Scientist: The target is a GNAT family N-acetyltransferase from Streptosporangiales, and the starting design is a 63-residue minibinder.

Target sequence: MTTALLADLVDDAGLFPPTSLPMRDALARHLADADAGSPVLTHRFLCPTSRLDDLRRHLPDRPLRLGLIVDGPGEPDLTGLPGVTVDTVEVRLPSGPVPPQRNHPDAPAEPEGLASASARRLAPWLPEGARLFVEVTPDALPMWTEPGVGLKVRCGGLEPKAFPSAHLLGHFIRYCARHGVPFKATAGLHHAVRHPDPSFGVYRHGFLNLLLATCAAVEDRDPVPVLELGDPAQLVRLARAVSPPEARRARALFVCYGSCNTAAPLDDLAELGLIDRPAAAGAGAERTA

Starting binder: MSAYDFYDDNGELDIAKFAEYLEERYPGPEHEELREWAIEYAKQTKDPEEVNAILAFAFIVLR

This is the structural model for those sequences.
């Protein structure tokens, strides 16, 4: 049984580390996942703009929903992609200081936040119907007022410092709830439940923790205690208590996250008893770009 | 193209190649501050993904 809480939750990040599937294998798995038809998967294929030529060479003879990850200079060439619908675009911004934009003839008279400026400048370029998500660091959140643009938060990575604290993630989630800003999460969300990773000396965030913390935040409750839960039984109890209206409000904010292993989240949710056990697919999990 | 195209086999940034690309793509005195910032930022990071963010930023601000 798939609830409003869990539907359309997981993007296919199979091209991204550590799995880093070759394009042909990533597309084959994506299509196999689509044939299996899990409602938990979005069935959106994440592709960096630097790999679009490779995608053209392996393009399946079937419709494909695409999420673009901007990872290079210049306007991406979206020609030669029959049957492809681009419905998300994601961009990562520099983490350090950037130069002021006072030299441009179109620069606003007052300084604006980098995420807001990026959204305004990218809007004319976006494929029709595509949603933009701008990756930000959760310790430098903008005064966000641009309608229809979302944020992206990185929840882990290849180094301990890439893992934001539960307090910092809680701050980000509360910010999104207060301003009505949709968000995606990425990286380090290998499992449903928060757990220690002794090799990094960190706790890895759970995607179910983030989802239920978002439920708390939309009801003006503190998300941090939910982010910090390590007990699977307690998280399952919280998940089953979420009403359909609460789930819809939370999912309007927490749109989805990317996983390099599309089987792992299904396995976790089935083991928790939150969905029926699906047919097996690829294994592994990792950060996305 | 991505940031990885500017790194040599030792994982070091080819500053001359990166600077040449920036001059070709973003010519003129009106972009000098952006080019100088991009080069200096790229020198200070060993992460090609931060260089990708620099290039995406340049694309965005010049639209």

What is the site like?

Colleague: It includes a target loop around Pro73, a strand carrying Arg92, a proline-rich loop from Pro94 to Pro100, and a helix running through Leu114, Ser118 and Leu122. The binder meets it mainly with its second and third helices. All structures and binding effects here are computed, so however reasonable they sound, none is a measurement.

Scientist: Each trial changes the binder and is compared with the running best. What does Phe59Gln do in helix 3?

Colleague: The predicted effect is negative. Phe59 lies against the target's Gly74, Glu75 and Leu122, while the glutamine variant has no reliable pose. A flexible, polar side chain probably makes a poor substitute for a ring here.

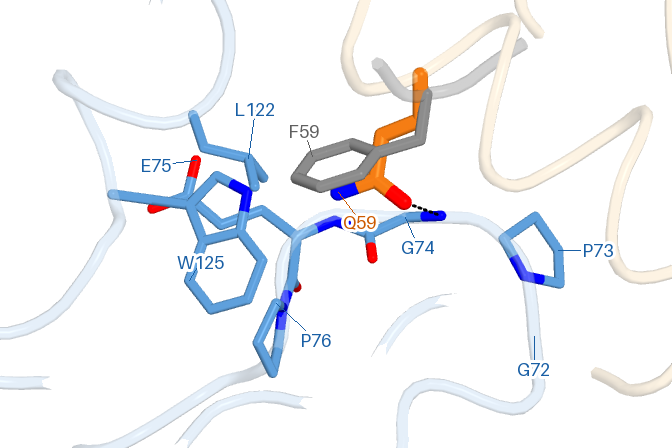
Phe59Gln near target Gly74, Glu75 and Leu122, with the old side chain gray, the new one orange and target residues blue. Dashes in these pictures mark polar contacts in a single prediction; the description keeps to bonds found in a majority of the models.

Scientist: And Tyr41Val, in helix 2?

Colleague: That swap is predicted to be neutral, so the starting design stays. Tyr41 rests on the target's Pro94 and Gly96 and hydrogen-bonds to the backbone of Ser95 and Gly96. Valine makes no lasting contact, which suggests those interactions are dispensable.

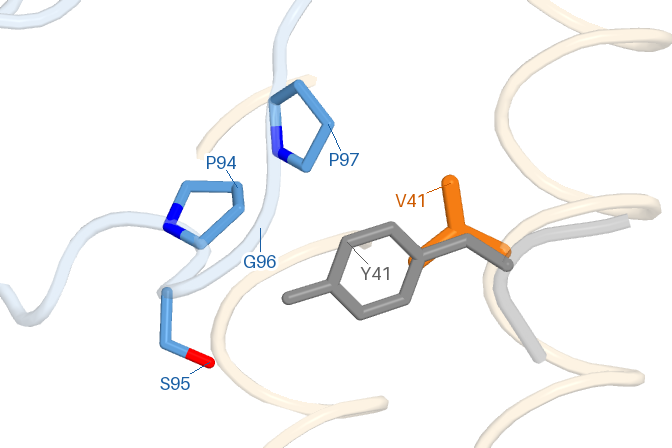
Tyr41Val beside target Pro94, Ser95, Gly96 and Pro97.

Scientist: What about Tyr21Phe in helix 1, together with Phe59Tyr?

Colleague: The pair is predicted to be deleterious. The original rings touch the target's Pro73 and its Leu122 patch, respectively, and the variant cannot be placed with confidence. One swap removes a hydroxyl and the other adds one, but this trial cannot separate their effects.

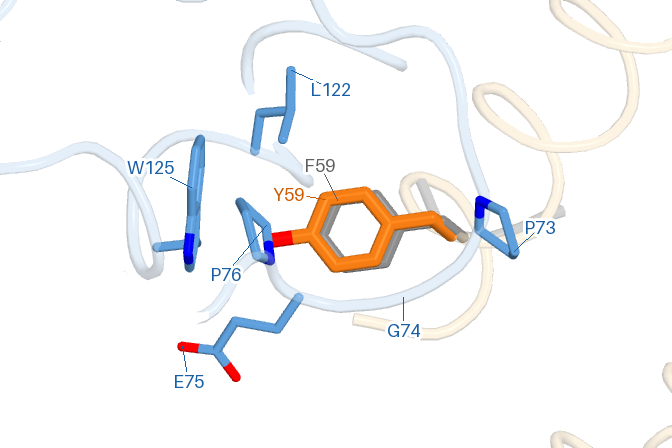
Phe59Tyr with target Gly74, Glu75, Leu122 and Trp125.

Scientist: How does Trp37Leu fare in helix 2?

Colleague: Its predicted effect is negative. Trp37 nestles against the target's Pro94, Val98 and Pro99 and hydrogen-bonds to the backbone of Pro97. With leucine, the pose becomes uncertain. Hydrophobicity alone seems insufficient, as leucine has neither the broad face that suits prolines nor a side-chain hydrogen-bond donor.

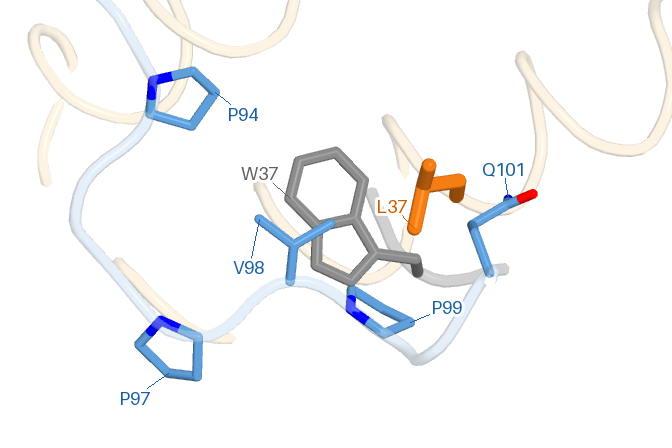
Trp37Leu at the target loop containing Pro94, Pro97, Val98 and Pro99.

Scientist: Suppose Tyr21Ile, Glu50Phe and Arg63Val come together.

Colleague: They are predicted to be strongly deleterious, and no dependable pose emerges. Tyr21 originally touches target Pro73. Glu50, in helix 3, forms a salt bridge with target Arg92 and hydrogen-bonds to Ser95. The terminal Arg63 pairs with target Glu75, bonds to the backbone of Arg121 and leans on Trp125. Losing these polar links may matter, though no single swap can be blamed.

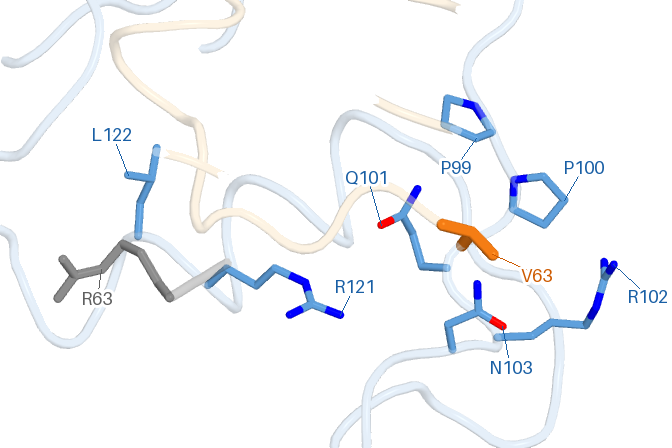
Arg63Val, with the variant laid onto the earlier design's pose, near target Arg102, Arg121 and Leu122.

Scientist: What happens with Glu50Tyr, Ala56Leu and Arg63Ser?

Colleague: The predicted effect is negative, again without a trustworthy pose. The binder gives up the charges that pair with target Arg92 and Glu75. Ala56, in helix 3, only grazes the target's Val70, Gly72, Val91 and Arg92, and leucine might crowd that space. The causes remain entangled.

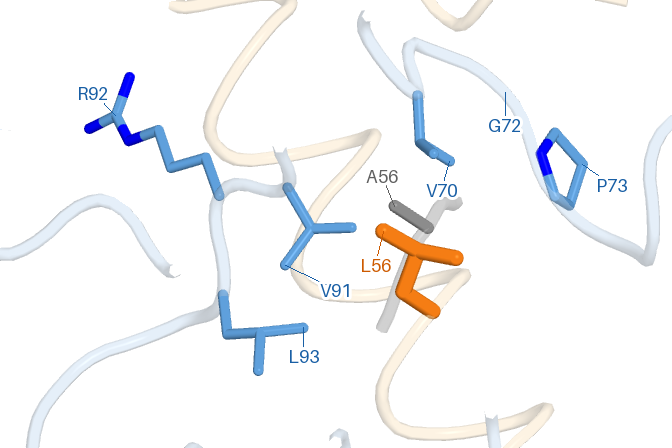
Ala56Leu among target Val70, Gly72, Val91 and Arg92.

Scientist: And Tyr21Phe combined with Leu34Tyr, in helix 2?

Colleague: This is predicted to be beneficial, and both swaps enter the running best. Phe21 touches target Pro73 just as tyrosine does, while Tyr34 loses leucine's faint contact with target Pro99, so the contacts don't explain the gain. The result does hint that Phe59Tyr is the problem in the earlier pair.

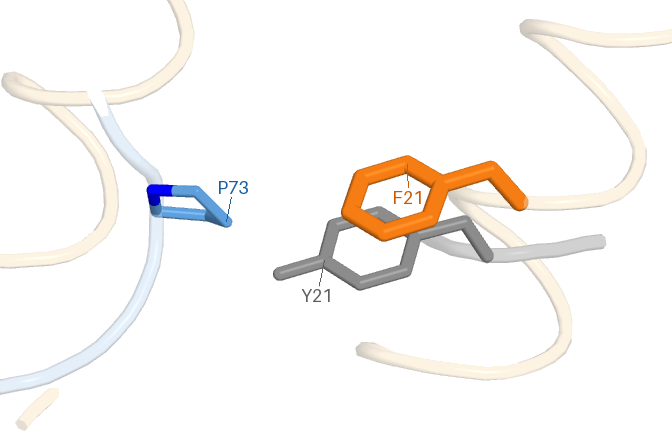
Tyr21Phe next to target Pro73.

Scientist: How about Phe59Trp and Val61His, both in helix 3?

Colleague: Their predicted effect is positive, and both are carried forward. In the running best, Phe59 covers the target's Val70, Gly74, Glu75, Pro76, Leu122 and Trp125. Tryptophan keeps all that and reaches Pro73 too. Whereas Val61 touches target Gln101, histidine lies along the target helix at Leu114, Ala117, Ser118 and Arg121, hydrogen-bonding to Ser118. Broader packing plausibly helps, but either swap could be responsible.

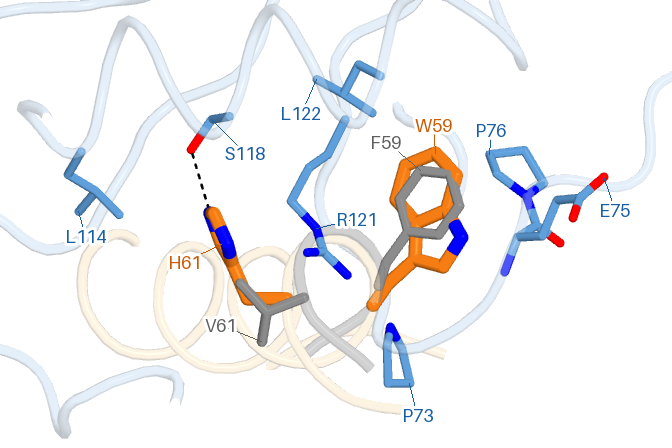
Phe59Trp and Val61His with target Pro73, Leu114, Ser118, Arg121 and Leu122.

Scientist: What follows from Trp37Asn with Ile60Val, in helix 3?

Colleague: A strongly negative predicted effect. Trp37 loses the ring that fits the target's proline-rich loop. Ile60, which sits against target Ser118 and Leu122 and bonds through its backbone to Arg121, becomes shorter. The variant finds no convincing pose. That agrees with the leucine result at position 37, although valine may add to the cost.

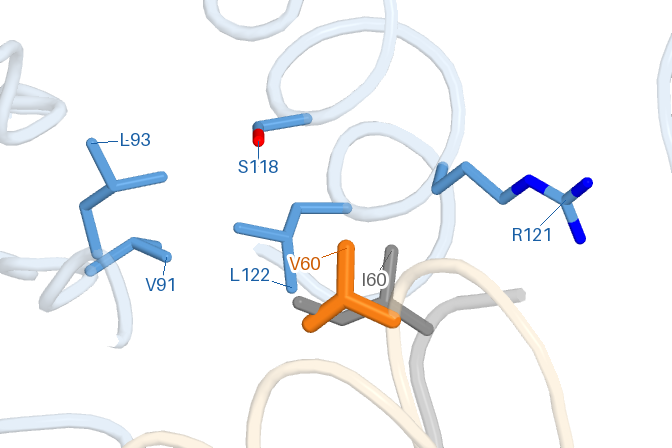
Ile60Val facing target Ser118, Arg121 and Leu122.

Scientist: Take Met1Gln at the amino terminus, Glu33Ile in helix 2, and Ile60Lys.

Colleague: That set is predicted to be strongly deleterious, and its placement is unresolved. Beforehand, Met1 touches target Pro73, and Glu33 touches target Pro99 and forms a salt bridge with Arg102. Isoleucine cannot make that bridge. Lys60 would bring a positive charge near the target's hydrophobic Leu122 and positive Arg121. Either could hurt, but neither is isolated.

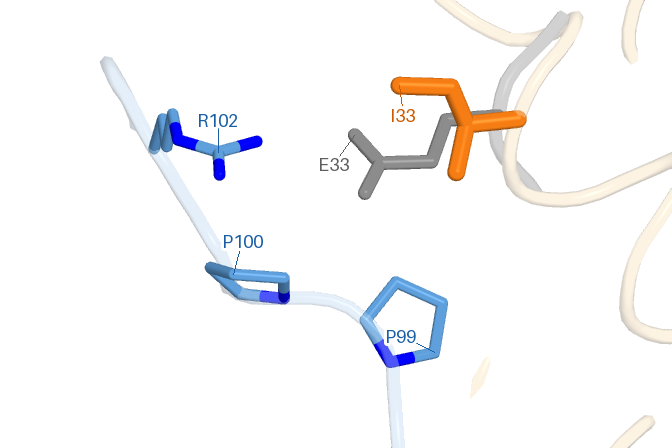
Glu33Ile, with the variant laid onto the earlier design's pose, beside target Pro99, Pro100 and Arg102.

Scientist: What of Arg25Glu, in helix 1, with Glu33Asn?

Colleague: The predicted effect is strongly negative. Arg25 brushes target Pro73 and Gly74, and glutamate brushes only Gly74. Asn33 hydrogen-bonds to target Asn103 in place of the Pro99 contact and Arg102 salt bridge. Binder Trp37 shifts from target Pro94 toward Pro97 and Pro100, binder Ile54 meets Pro94, and binder Met1 and Tyr26 let go of Pro73. The altered charges may unsettle both target loops.

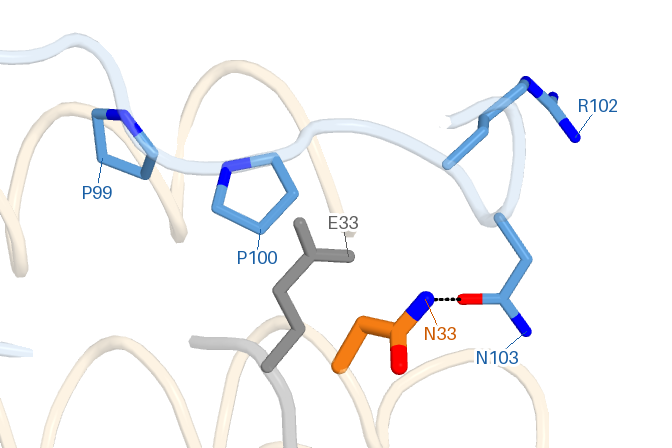
Glu33Asn near target Pro99, Pro100, Arg102 and Asn103.

Scientist: And Tyr26Phe in a loop, with Glu50Tyr and Asn52Gly in helix 3?

Colleague: Together they are predicted to be beneficial and join the running best. Phe26 packs against target Pro73 instead of hydrogen-bonding to its backbone. Tyr50 trades the Arg92 salt bridge and Ser95 bonds for packing and a hydrogen bond with target Arg92. Gly52 largely releases target Asp71. Elsewhere, binder Glu49 gains a salt bridge to target Arg154, binder Tyr4 reaches target Pro17, and binder Glu33 moves from target Pro99 to Pro100. Credit cannot be divided, but Glu50Tyr, part of an earlier losing set, is evidently tolerated here.

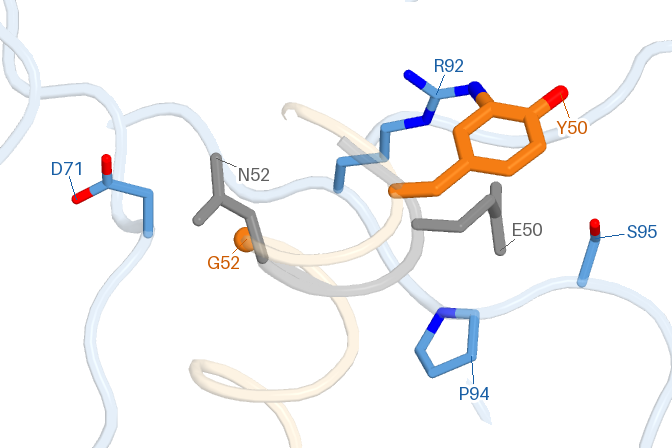
Glu50Tyr and Asn52Gly with target Asp71, Arg92, Pro94 and Ser95.

Scientist: What if Tyr50Glu is paired with His61Ile?

Colleague: The pair is predicted to be neutral and is not kept. Glu50 restores the salt bridge to target Arg92 and a bond to Ser95. Ile61 loses the hydrogen bond to target Ser118 but packs against Gln101, Leu114 and Ala117. Both positions seem to accept different chemistries, unless a gain is masking a loss.

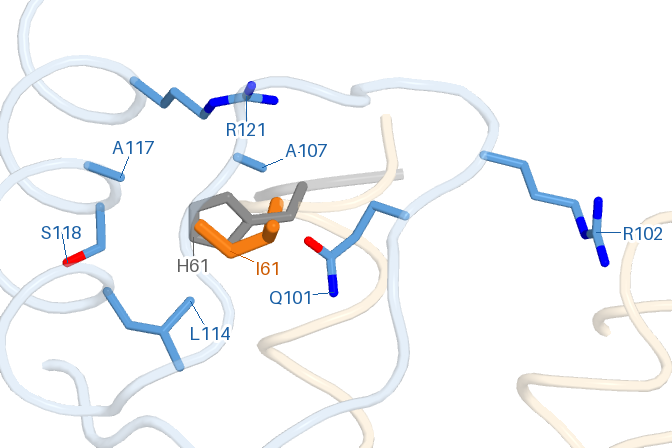
His61Ile among target Gln101, Leu114, Ala117, Ser118 and Arg121.

Scientist: How do Tyr50Trp and Gly52Lys compare?

Colleague: They are predicted to be neutral, leaving the running best unchanged. Trp50 fails to keep tyrosine's hold on target Arg92. Lys52 reaches much farther than glycine, touching target Asp71 and Arg92 and forming a salt bridge with Glu135, but it also approaches the positive Lys152 and Arg154. Attraction and repulsion may cancel in this mixed pocket.

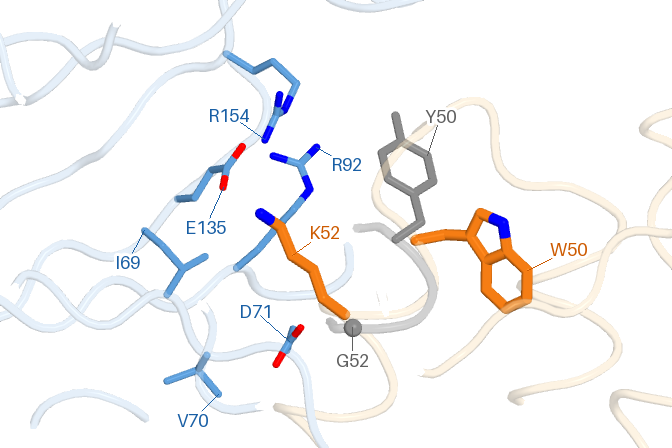
Gly52Lys and Tyr50Trp near target Asp71, Arg92, Glu135 and Arg154.

Scientist: What does Ala3Pro do in the amino-terminal loop?

Colleague: Here the predicted effect is positive, and the swap is retained. Ala3 has no persistent target contact, whereas proline rests on target Asp71. Binder Gln44 also gains a backbone hydrogen bond to target Lys161. Proline restricts backbone motion, so it may steady this end of the binder against the target.

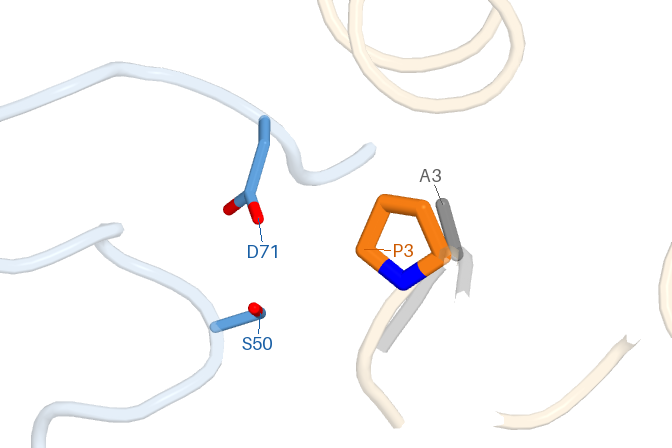
Ala3Pro beside target Ser50 and Asp71.

Scientist: And Arg25Asn?

Colleague: It is predicted to be neutral, so arginine stays. By now Arg25 packs against target Pro73 and hydrogen-bonds to its backbone, while asparagine merely skims it. Binder Phe21 and Arg63 pick up contacts with that proline, perhaps compensating, and binder Tyr41 loses its bond to target Ser95.

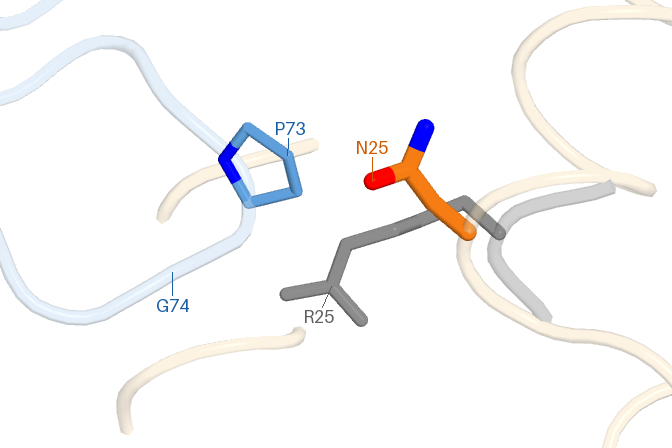
Arg25Asn next to target Pro73 and Gly74.

Scientist: Which design comes out best overall?

Colleague: The one carrying Ala3Pro, Tyr21Phe, Tyr26Phe, Leu34Tyr, Glu50Tyr, Asn52Gly, Phe59Trp and Val61His. It is predicted to be far better than the start, with a confidently modelled interface.

Final binder: MSPYDFYDDNGELDIAKFAEFLEERFPGPEHEEYREWAIEYAKQTKDPEYVGAILAFAWIHLR

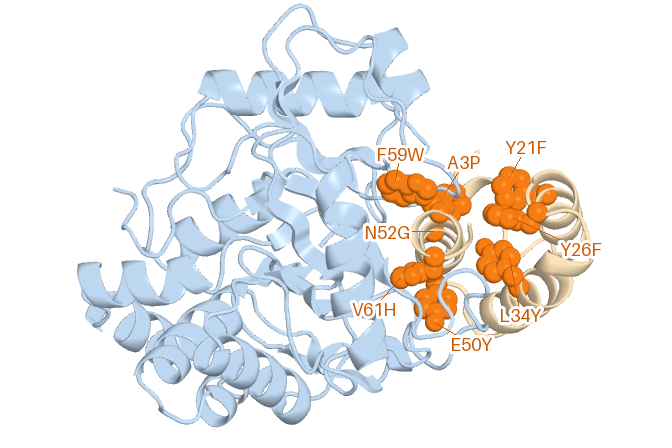
The whole final complex, with the target pale blue, the binder pale orange and side chains that differ from the start as orange spheres.

Scientist: So what does this target want from a binder?

Colleague: The predictions favor broad aromatic faces against its proline-bearing loops. Binder Trp37 and Phe57 cover the target's Pro94, Val98 and Pro99, while binder Trp59 spans the Pro73 loop and Leu122, with binder Phe26 also on Pro73. Binder Ile60 supplies hydrophobic packing against the target helix, and position 61 accepts histidine or isoleucine.

At the edges, the predictions favor proline at binder position 3 and acidic residues at 47 and 49, facing target Arg92 and Arg154, though those acids are never varied. Position 50 can meet target Arg92 with tyrosine or glutamate, and Tyr41 is replaceable.

They argue against shrinking Trp37 or putting glutamine, and probably tyrosine, at 59. Replacing Glu33, Ile60 or Arg63 also looks risky, although that evidence comes only from combined swaps.